How does a binder grip a surface where acidic side chains lie among leucines and exposed backbone? It must cover the nonpolar atoms without leaving charges unpartnered. That is the challenge at this site on ClpS, the ATP-dependent Clp protease adaptor of Canibacter zhoujuaniae.

Target: MSGAAGKQWQVVMHNCPVLVYGYVFSVLLELTEFTRKEITGFVNEAHNFGSCELYTGDKEQAWLLAERLHGYGIIATLQELP

Starting nanobody: QVQLQESGGGLVQAGGSLRLSCATSTHISRTYIFAWFRQAPGKEREFVAVLSVSRGRTDYANSVKNRFTISRDNAKNTVYLQMNSLKPEDTAVYYCAAERLVFPSTKESLYNNWGQGTQVTVSS

Predicted structure:
């Protein structure tokens, strides 16, 4: 976050053993403006380490991201950072 | 953080065309959402156009649809606003803005990186 306004919000995507790599990749590609390279990194990190930070910043952006991921059955947590 | 510099503004007669440029200090492929805003004298700054670099998705304010086109040139690290069929109502200072957003947005408060603006004046 480059500004000093409001608090930052973080979205963390959690690995789900029953979801295949390709599904999660396709959802992120469809829903977000992340690049293919970024998405590959996010999905690999969640797979290898259990979770991956997708976004930290604006509340509305974070909330919308989490809500949309939940709509596709992807486990994500949303929290305000101190 | 990205530094932005607009250029290409000037005086043009109604019906004419101008192309604005927004040069960036970093590679534009770095997930940035780019937008143009404008501010006419005595009015609030308003959204004009938005571009997602990674997907090439664009959107426009209704007042400029089919007349303005936002585009980019990755090799030159530059975003453009082609303005055709200009009207006196398009007279404003035009600002380039950028931010790392997950979704494109028309809300100026979400953009933290701004150029200093370039004046466009359309005479009748």
């Amino acid at each position: 976050m480059s500004g000093a306004a409001g608090k930052q919000w973080q979205v963390v995507m959690h690995n789900c053993p029953v979801l295949v790599y390709g599904y999660v990749f396709s959802v992120l590609l469809e829903l977000t403006e992340f690049t293919r390279k970024e998405i590959t990194g996010f999905v690999n990190e969640a797979h290898n380490f259990g979770s991956c930070e997708l976004y930290t910043g604006d509340k509305e952006q974070a909330w919308l991201l989490a809500e949309r991921l939940h709509g596709y059955g992807i486990i994500a947590t949303l929290q305000e950072l101190p | 953080q990205v530094q932005l510099q607009e250029s290409g503004g000037g005086l043009v007669q109604a019906g004419g065309s101008l192309r604005l440029s927004c040069a960036t200090s970093t590679h534009i492929s770095r997930t940035y959402i780019f937008a143009w805003f404008r501010q006419a004298p005595g009015k609030e700054r308003e959204f004009v156009a938005v571009l997602s670099v990674s997907r090439g998705r664009t959107d426009y304010a209704n007042s400029v649809k089919n007349r303005f086109t936002i585009s980019r040139d990755n090799a030159k690290n530059t975003v453009y606003l082609q303005m055709n069929s200009l009207k006196p109502e398009d007279t404003a200072v035009y600002y380039c803005a950028a931010e790392r957003l997950v979704f494109p947005s028309t809300k100026e408060s979400l953009y933290n990186n701004w150029g200093q603006g370039t004046q466009v004046t359309v005479s009748s």

All structures and binding outcomes here are computed predictions, not measurements. Numbering runs sequentially along each chain, not by an antibody scheme, and residues are the binder's unless marked as the target's. Each mutant is built on the best design so far, the baseline.

## Mutant 1

Problem: Leu101, in CDR3, rests against target Gln61. True or false: p.Leu101Tyr weakens predicted binding.

Solution: True, and severely. No reliable bound arrangement emerges, perhaps because the rigid ring cannot fit.

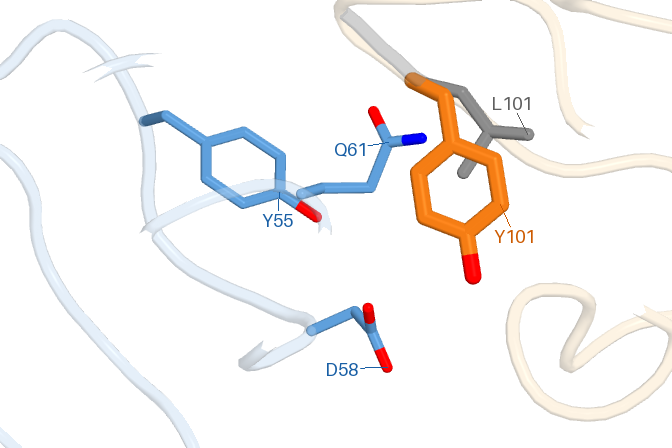
Position 101 in p.Leu101Tyr, with the old side chain gray, the new orange, and target Tyr55, Asp58 and Gln61 blue. Each close-up shows one of several predicted models, with close polar atoms joined by dashes; the text goes by what most predictions agree on, which may be fewer bonds.

## Mutant 2

Problem: Is the binder improved by p.Leu101Ile, which reshapes that same neighbor of target Gln61?

Solution: It appears not; predicted binding worsens. Ile101 only grazes the glutamine, and Arg55 loses its hydrogen bond to the backbone of target Thr32. Branching near the main chain may fit poorly.

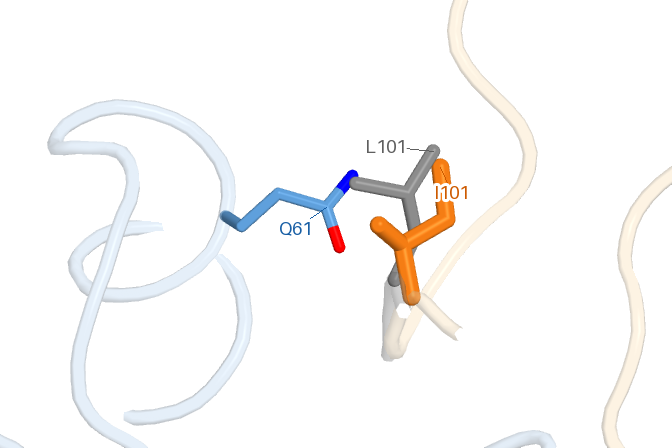
The p.Leu101Ile mutation beside target Gln61.

## Mutant 3

Problem: Ser105, in CDR3, just brushes target Gln61. Up, down or flat: binding after p.Ser105Asp?

Solution: Down, by prediction. Asp105 remains peripheral, while Arg30 gains contact with target Thr35 and Phe103 with target Leu31. These gains don't explain the decline; repulsion from the acidic surface might.

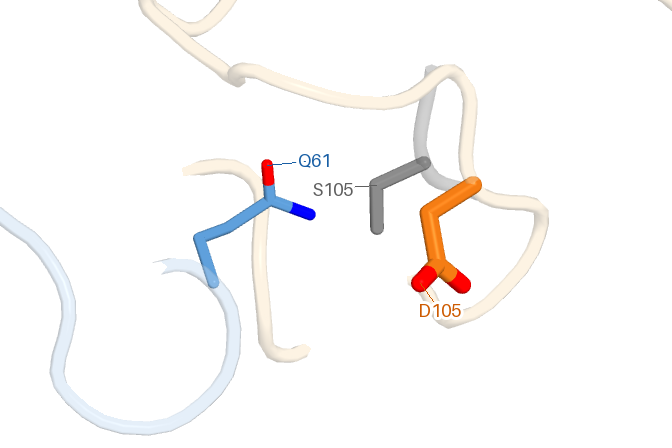
The p.Ser105Asp mutation beside target Gln61.

## Mutant 4

Problem: Arg55, in CDR2, hydrogen-bonds to the backbone of target Leu29, Thr32 and Phe34; Arg100, in CDR3, skims target Tyr55. Does p.Arg55Ile/p.Arg100Tyr impair binding?

Solution: Yes, predicted binding suffers greatly, with no convincing complex. Isoleucine's side chain cannot donate those bonds, a plausible cause, though neither mutation is tested alone.

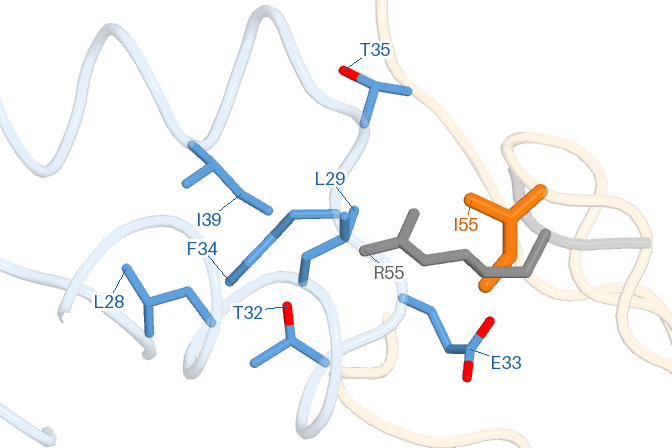
The p.Arg55Ile mutation with target Leu29, Thr32, Glu33 and Phe34.

## Mutant 5

Problem: Arg55 holds that target backbone, and Leu110, in CDR3, lies against target Asp58. Is p.Arg55Lys/p.Leu110Gln a stronger binder than the baseline, or a weaker one?

Solution: Stronger, as modelled, and it becomes the baseline. Lys55 keeps the bonds to target Leu29 and Thr32, Gln110 hydrogen-bonds to target Asp58, Glu60 and Gln61, and Phe103 reaches target Leu31. An amide probably suits that polar patch better than leucine, but the credit cannot be divided.

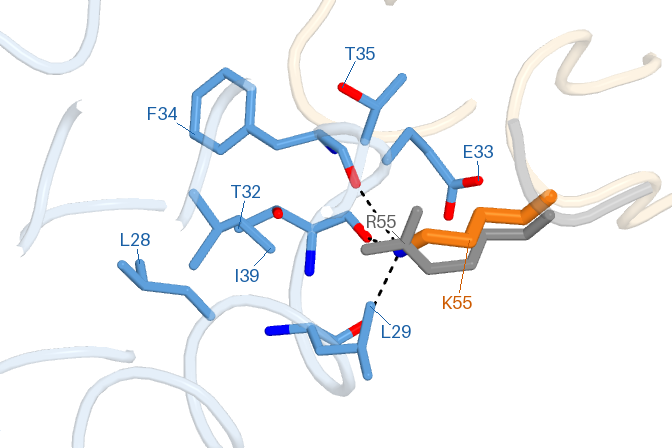
The p.Arg55Lys mutation with target Leu29, Thr32, Glu33 and Phe34.

## Mutant 6

Problem: Lys55 and CDR3's Pro104 touch target Glu33, CDR2's Arg57 forms a salt bridge with it, and Gln110 bonds to the polar patch. Is p.Lys55Arg/p.Arg57Tyr/p.Pro104Tyr/p.Gln110Glu an upgrade or a downgrade?

Solution: A large predicted downgrade, leaving the binder's placement uncertain. Removing the salt bridge and putting a carboxylate beside target Asp58 and Glu60 may both hurt.

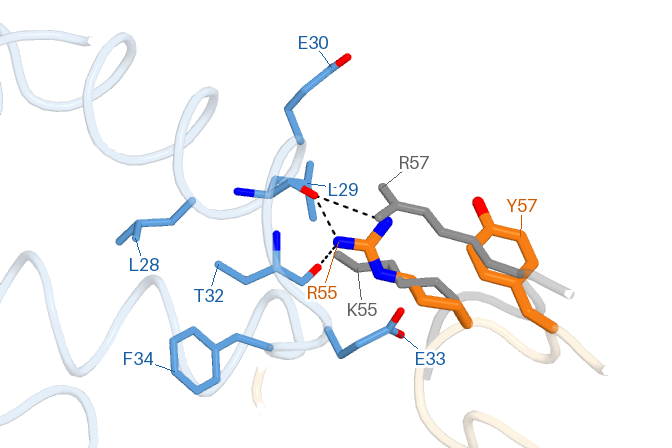
The p.Lys55Arg/p.Arg57Tyr mutations with target Leu29, Glu30 and Glu33.

## Mutant 7

Problem: In CDR1, Arg30 grazes target Thr35, Thr31 grazes target Glu38, and Ile33 leans on target Glu33, Arg57's partner. True or false: p.Arg30Tyr/p.Thr31Ser/p.Ile33Val/p.Arg57Lys binds less well than the baseline.

Solution: True, in the prediction. The new CDR1 residues make only glancing contacts, and Lys57 makes none that lasts. Ser54 gains a hydrogen bond to target Glu33, but Ser52 loses packing there. Looser enclosure of that glutamate may be responsible.

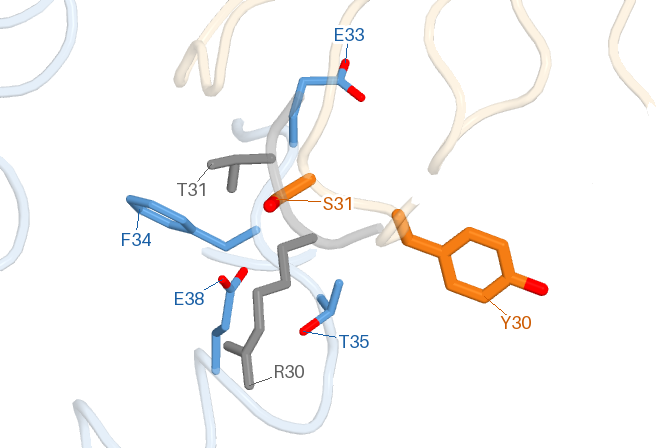
The p.Arg30Tyr/p.Thr31Ser mutations with target Glu33, Thr35 and Glu38.

## Mutant 8

Problem: CDR2's Ser52 and Ser54 hydrogen-bond to target Glu33, CDR3's Phe103 nestles among target Leu31, Leu64 and Leu65, and Gln110 holds the polar patch. Is the binder improved by p.Ser52Asp/p.Ser54Gly/p.Phe103Gly/p.Gln110Leu?

Solution: It appears not; predicted binding falls sharply, without a dependable complex. Likely suspects include the missing ring and an aspartate facing a glutamate.

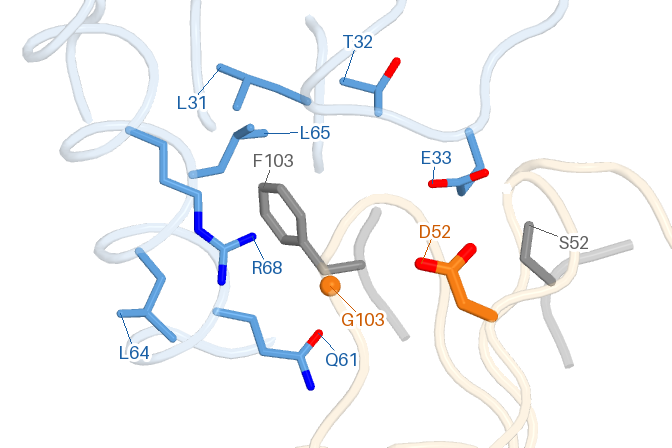
The p.Ser52Asp/p.Phe103Gly mutations with target Glu33, Leu64 and Leu65.

## Mutant 9

Problem: Arg30 brushes target Thr35, Phe103 sits among the target leucines, and CDR3's Lys107 and Gln110 both engage target Glu60. Up, down or flat: binding after p.Arg30Tyr/p.Phe103Gln/p.Lys107His/p.Gln110Asn?

Solution: Far down, as computed, with no trustworthy placement. Glutamine probably suits the leucines poorly, and mostly neutral histidine is an unlikely salt-bridge partner, but four mutations share the blame.

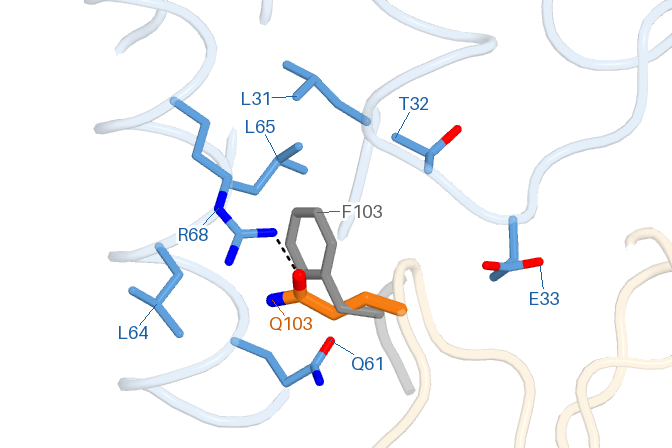
The p.Phe103Gln mutation with target Leu31, Leu64, Leu65 and Arg68.

## Mutant 10

Problem: Lys107 forms a salt bridge with Glu60 on a target helix. Does p.Lys107Tyr impair binding?

Solution: Yes, predicted binding is impaired. Tyr107 scarcely reaches the glutamate, suggesting that the charge pair matters.

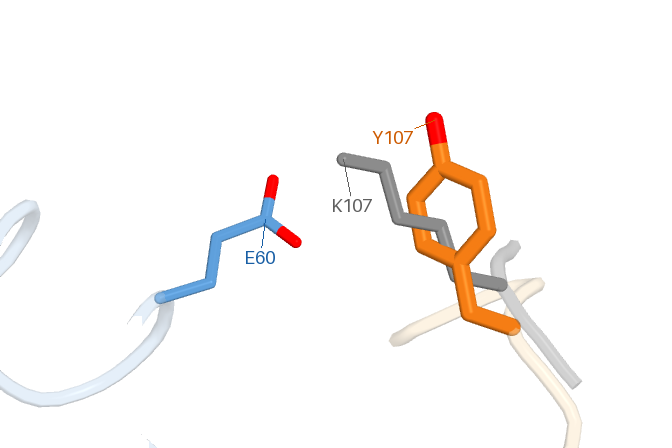
The p.Lys107Tyr mutation beside target Glu60.

## Mutant 11

Problem: Pro104 rests against Glu33 in a target loop. Which better describes p.Pro104Leu: a stronger binder than the baseline, or a weaker one?

Solution: A stronger one, by prediction, and the mutation is kept. Leu104 only brushes the glutamate, so contacts don't explain the gain. Releasing proline's backbone constraint may help CDR3 settle.

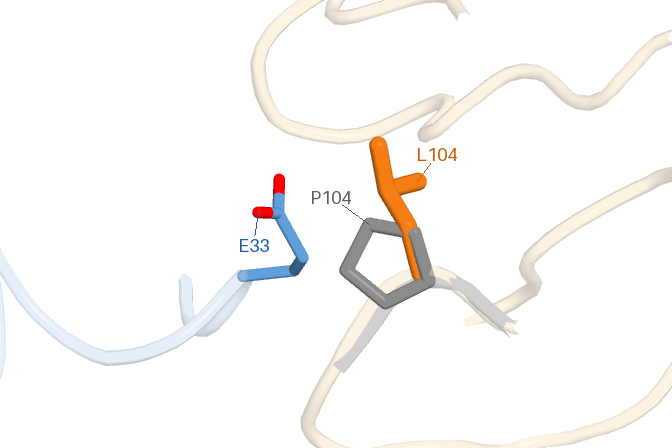
The p.Pro104Leu mutation beside target Glu33.

## Mutant 12

Problem: Arg30 now lies against target Thr35, Ser54 bonds to the backbone of target Glu33, CDR3's Glu99 has no lasting target partner, and Leu101 meets target Gln61. Is p.Arg30Ser/p.Ser54Gly/p.Glu99Asn/p.Leu101Met an upgrade or a downgrade?

Solution: A predicted upgrade, and all four carry forward. Ser30 hydrogen-bonds to target Glu38, and Arg100's backbone to target Tyr55. Gly54 gives up its bond, Met101 preserves the packing, and Asn99 skims target Asp58. The new bonds may help, as may removing an acid near that aspartate.

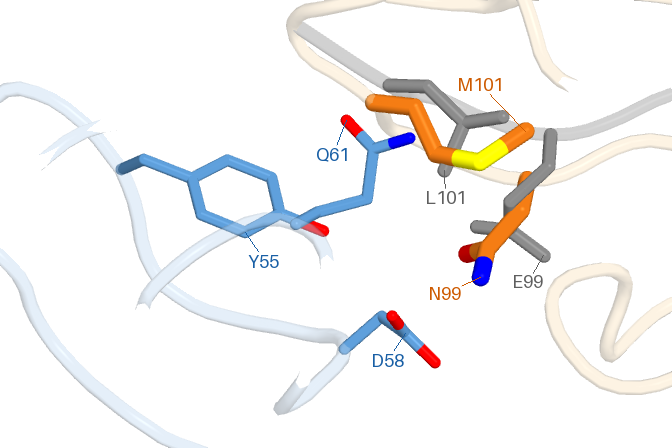
The p.Glu99Asn/p.Leu101Met mutations with target Tyr55, Asp58 and Gln61.

## Mutant 13

Problem: Thr31 grazes target Glu38, Lys55 bonds to target backbone, Ser105 grazes target Gln61, and Lys107 pairs with target Glu60. True or false: p.Thr31Tyr/p.Lys55Arg/p.Ser105His/p.Lys107Arg binds less well than the baseline.

Solution: True, by a wide predicted margin. Tyr31 meets target Phe34 and Glu38, Arg55 retains the backbone bonds, and His105 bonds to target Gln61. However, Arg107 loses the salt bridge, and the Val102 and Phe103 backbones release target Gln61. The larger side chains may unseat CDR3.

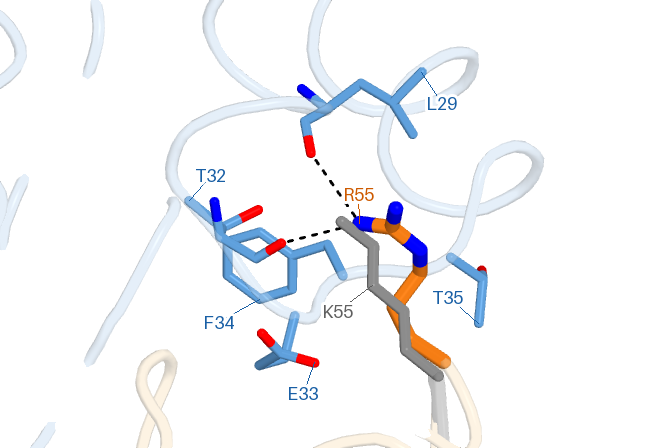
The p.Lys55Arg mutation with target Leu29, Thr32, Glu33 and Phe34.

## Mutant 14

Problem: Met101 lies against target Gln61. Is the binder improved by the reversion p.Met101Leu?

Solution: It appears not; predicted binding hardly changes, and Met101 stays. Leucine makes the same contact, so mutant 12's gain probably comes from its other mutations.

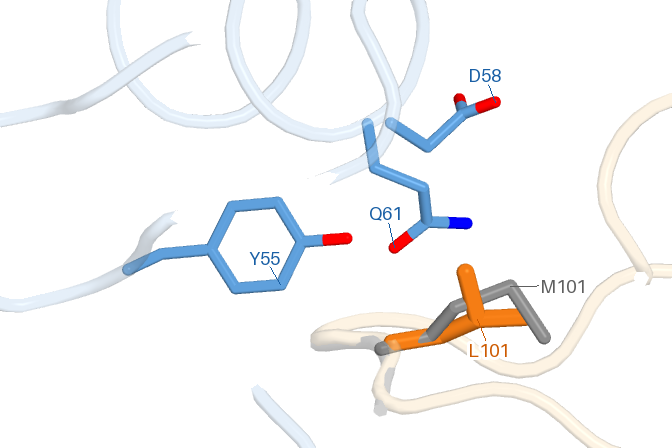
The p.Met101Leu mutation with target Tyr55, Asp58 and Gln61.

## Mutant 15

Problem: Ser52 hydrogen-bonds to target Glu33, and Phe103 covers the target leucines. Up, down or flat: binding after p.Ser52Pro/p.Phe103Ile?

Solution: Steeply down in the prediction, with no credible complex. Proline lacks the hydroxyl and isoleucine the broad ring; either loss could be responsible.

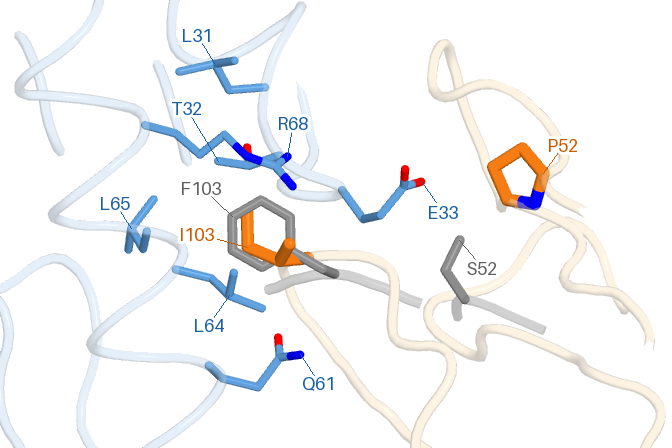
The p.Ser52Pro/p.Phe103Ile mutations with target Glu33, Leu64 and Leu65.

## Mutant 16

Problem: Arg57 pairs its charge with target Glu33, while Asn99 skims target Asp58. Does p.Arg57Asn/p.Asn99Ser impair binding?

Solution: No; predicted binding is about the same, and the baseline stands. Ser99 has no steady contact, while Asn57 hydrogen-bonds to target Glu33, perhaps compensating for the salt bridge.

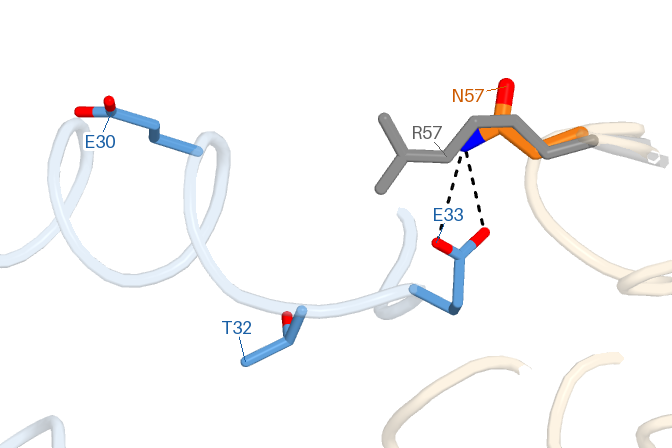
The p.Arg57Asn mutation with target Glu30, Thr32 and Glu33.

## What the target wants

The best design is mutant 12, predicted to bind far better than the start. It carries p.Arg30Ser/p.Ser54Gly/p.Arg55Lys/p.Glu99Asn/p.Leu101Met/p.Pro104Leu/p.Leu110Gln.

Final sequence: QVQLQESGGGLVQAGGSLRLSCATSTHISSTYIFAWFRQAPGKEREFVAVLSVGKGRTDYANSVKNRFTISRDNAKNTVYLQMNSLKPEDTAVYYCAANRMVFLSTKESQYNNWGQGTQVTVSS

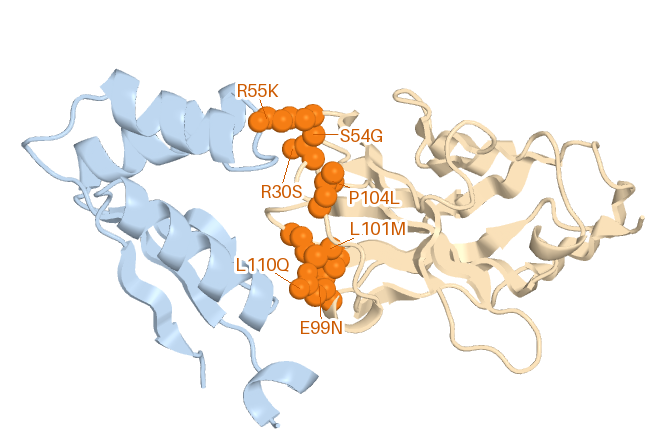
The final complex, with the target pale blue, the binder pale orange and the changed side chains as orange spheres.

The predictions favor a nonpolar CDR3 center: Val102 against target Phe34, Tyr55 and Leu65, and Phe103 among the target leucines, both backbones bonding to target Gln61. Methionine or leucine suits position 101, and leucine beats proline at 104.

Around that center, they favor hydrogen-bond donors and well-placed positive charge: Ser52 and Arg57 (or perhaps Asn57) at target Glu33, Lys55 at the target backbone, Lys107 at target Glu60, and Gln110 at the polar patch. Of these, only Lys107 is tested alone.

They disfavor tyrosine or isoleucine at 101, aspartate at 105, tyrosine at 107, and every tested combination that removes Phe103. Extra contacts at the edge appear to be a poor trade for CDR3's backbone bonds and salt bridge.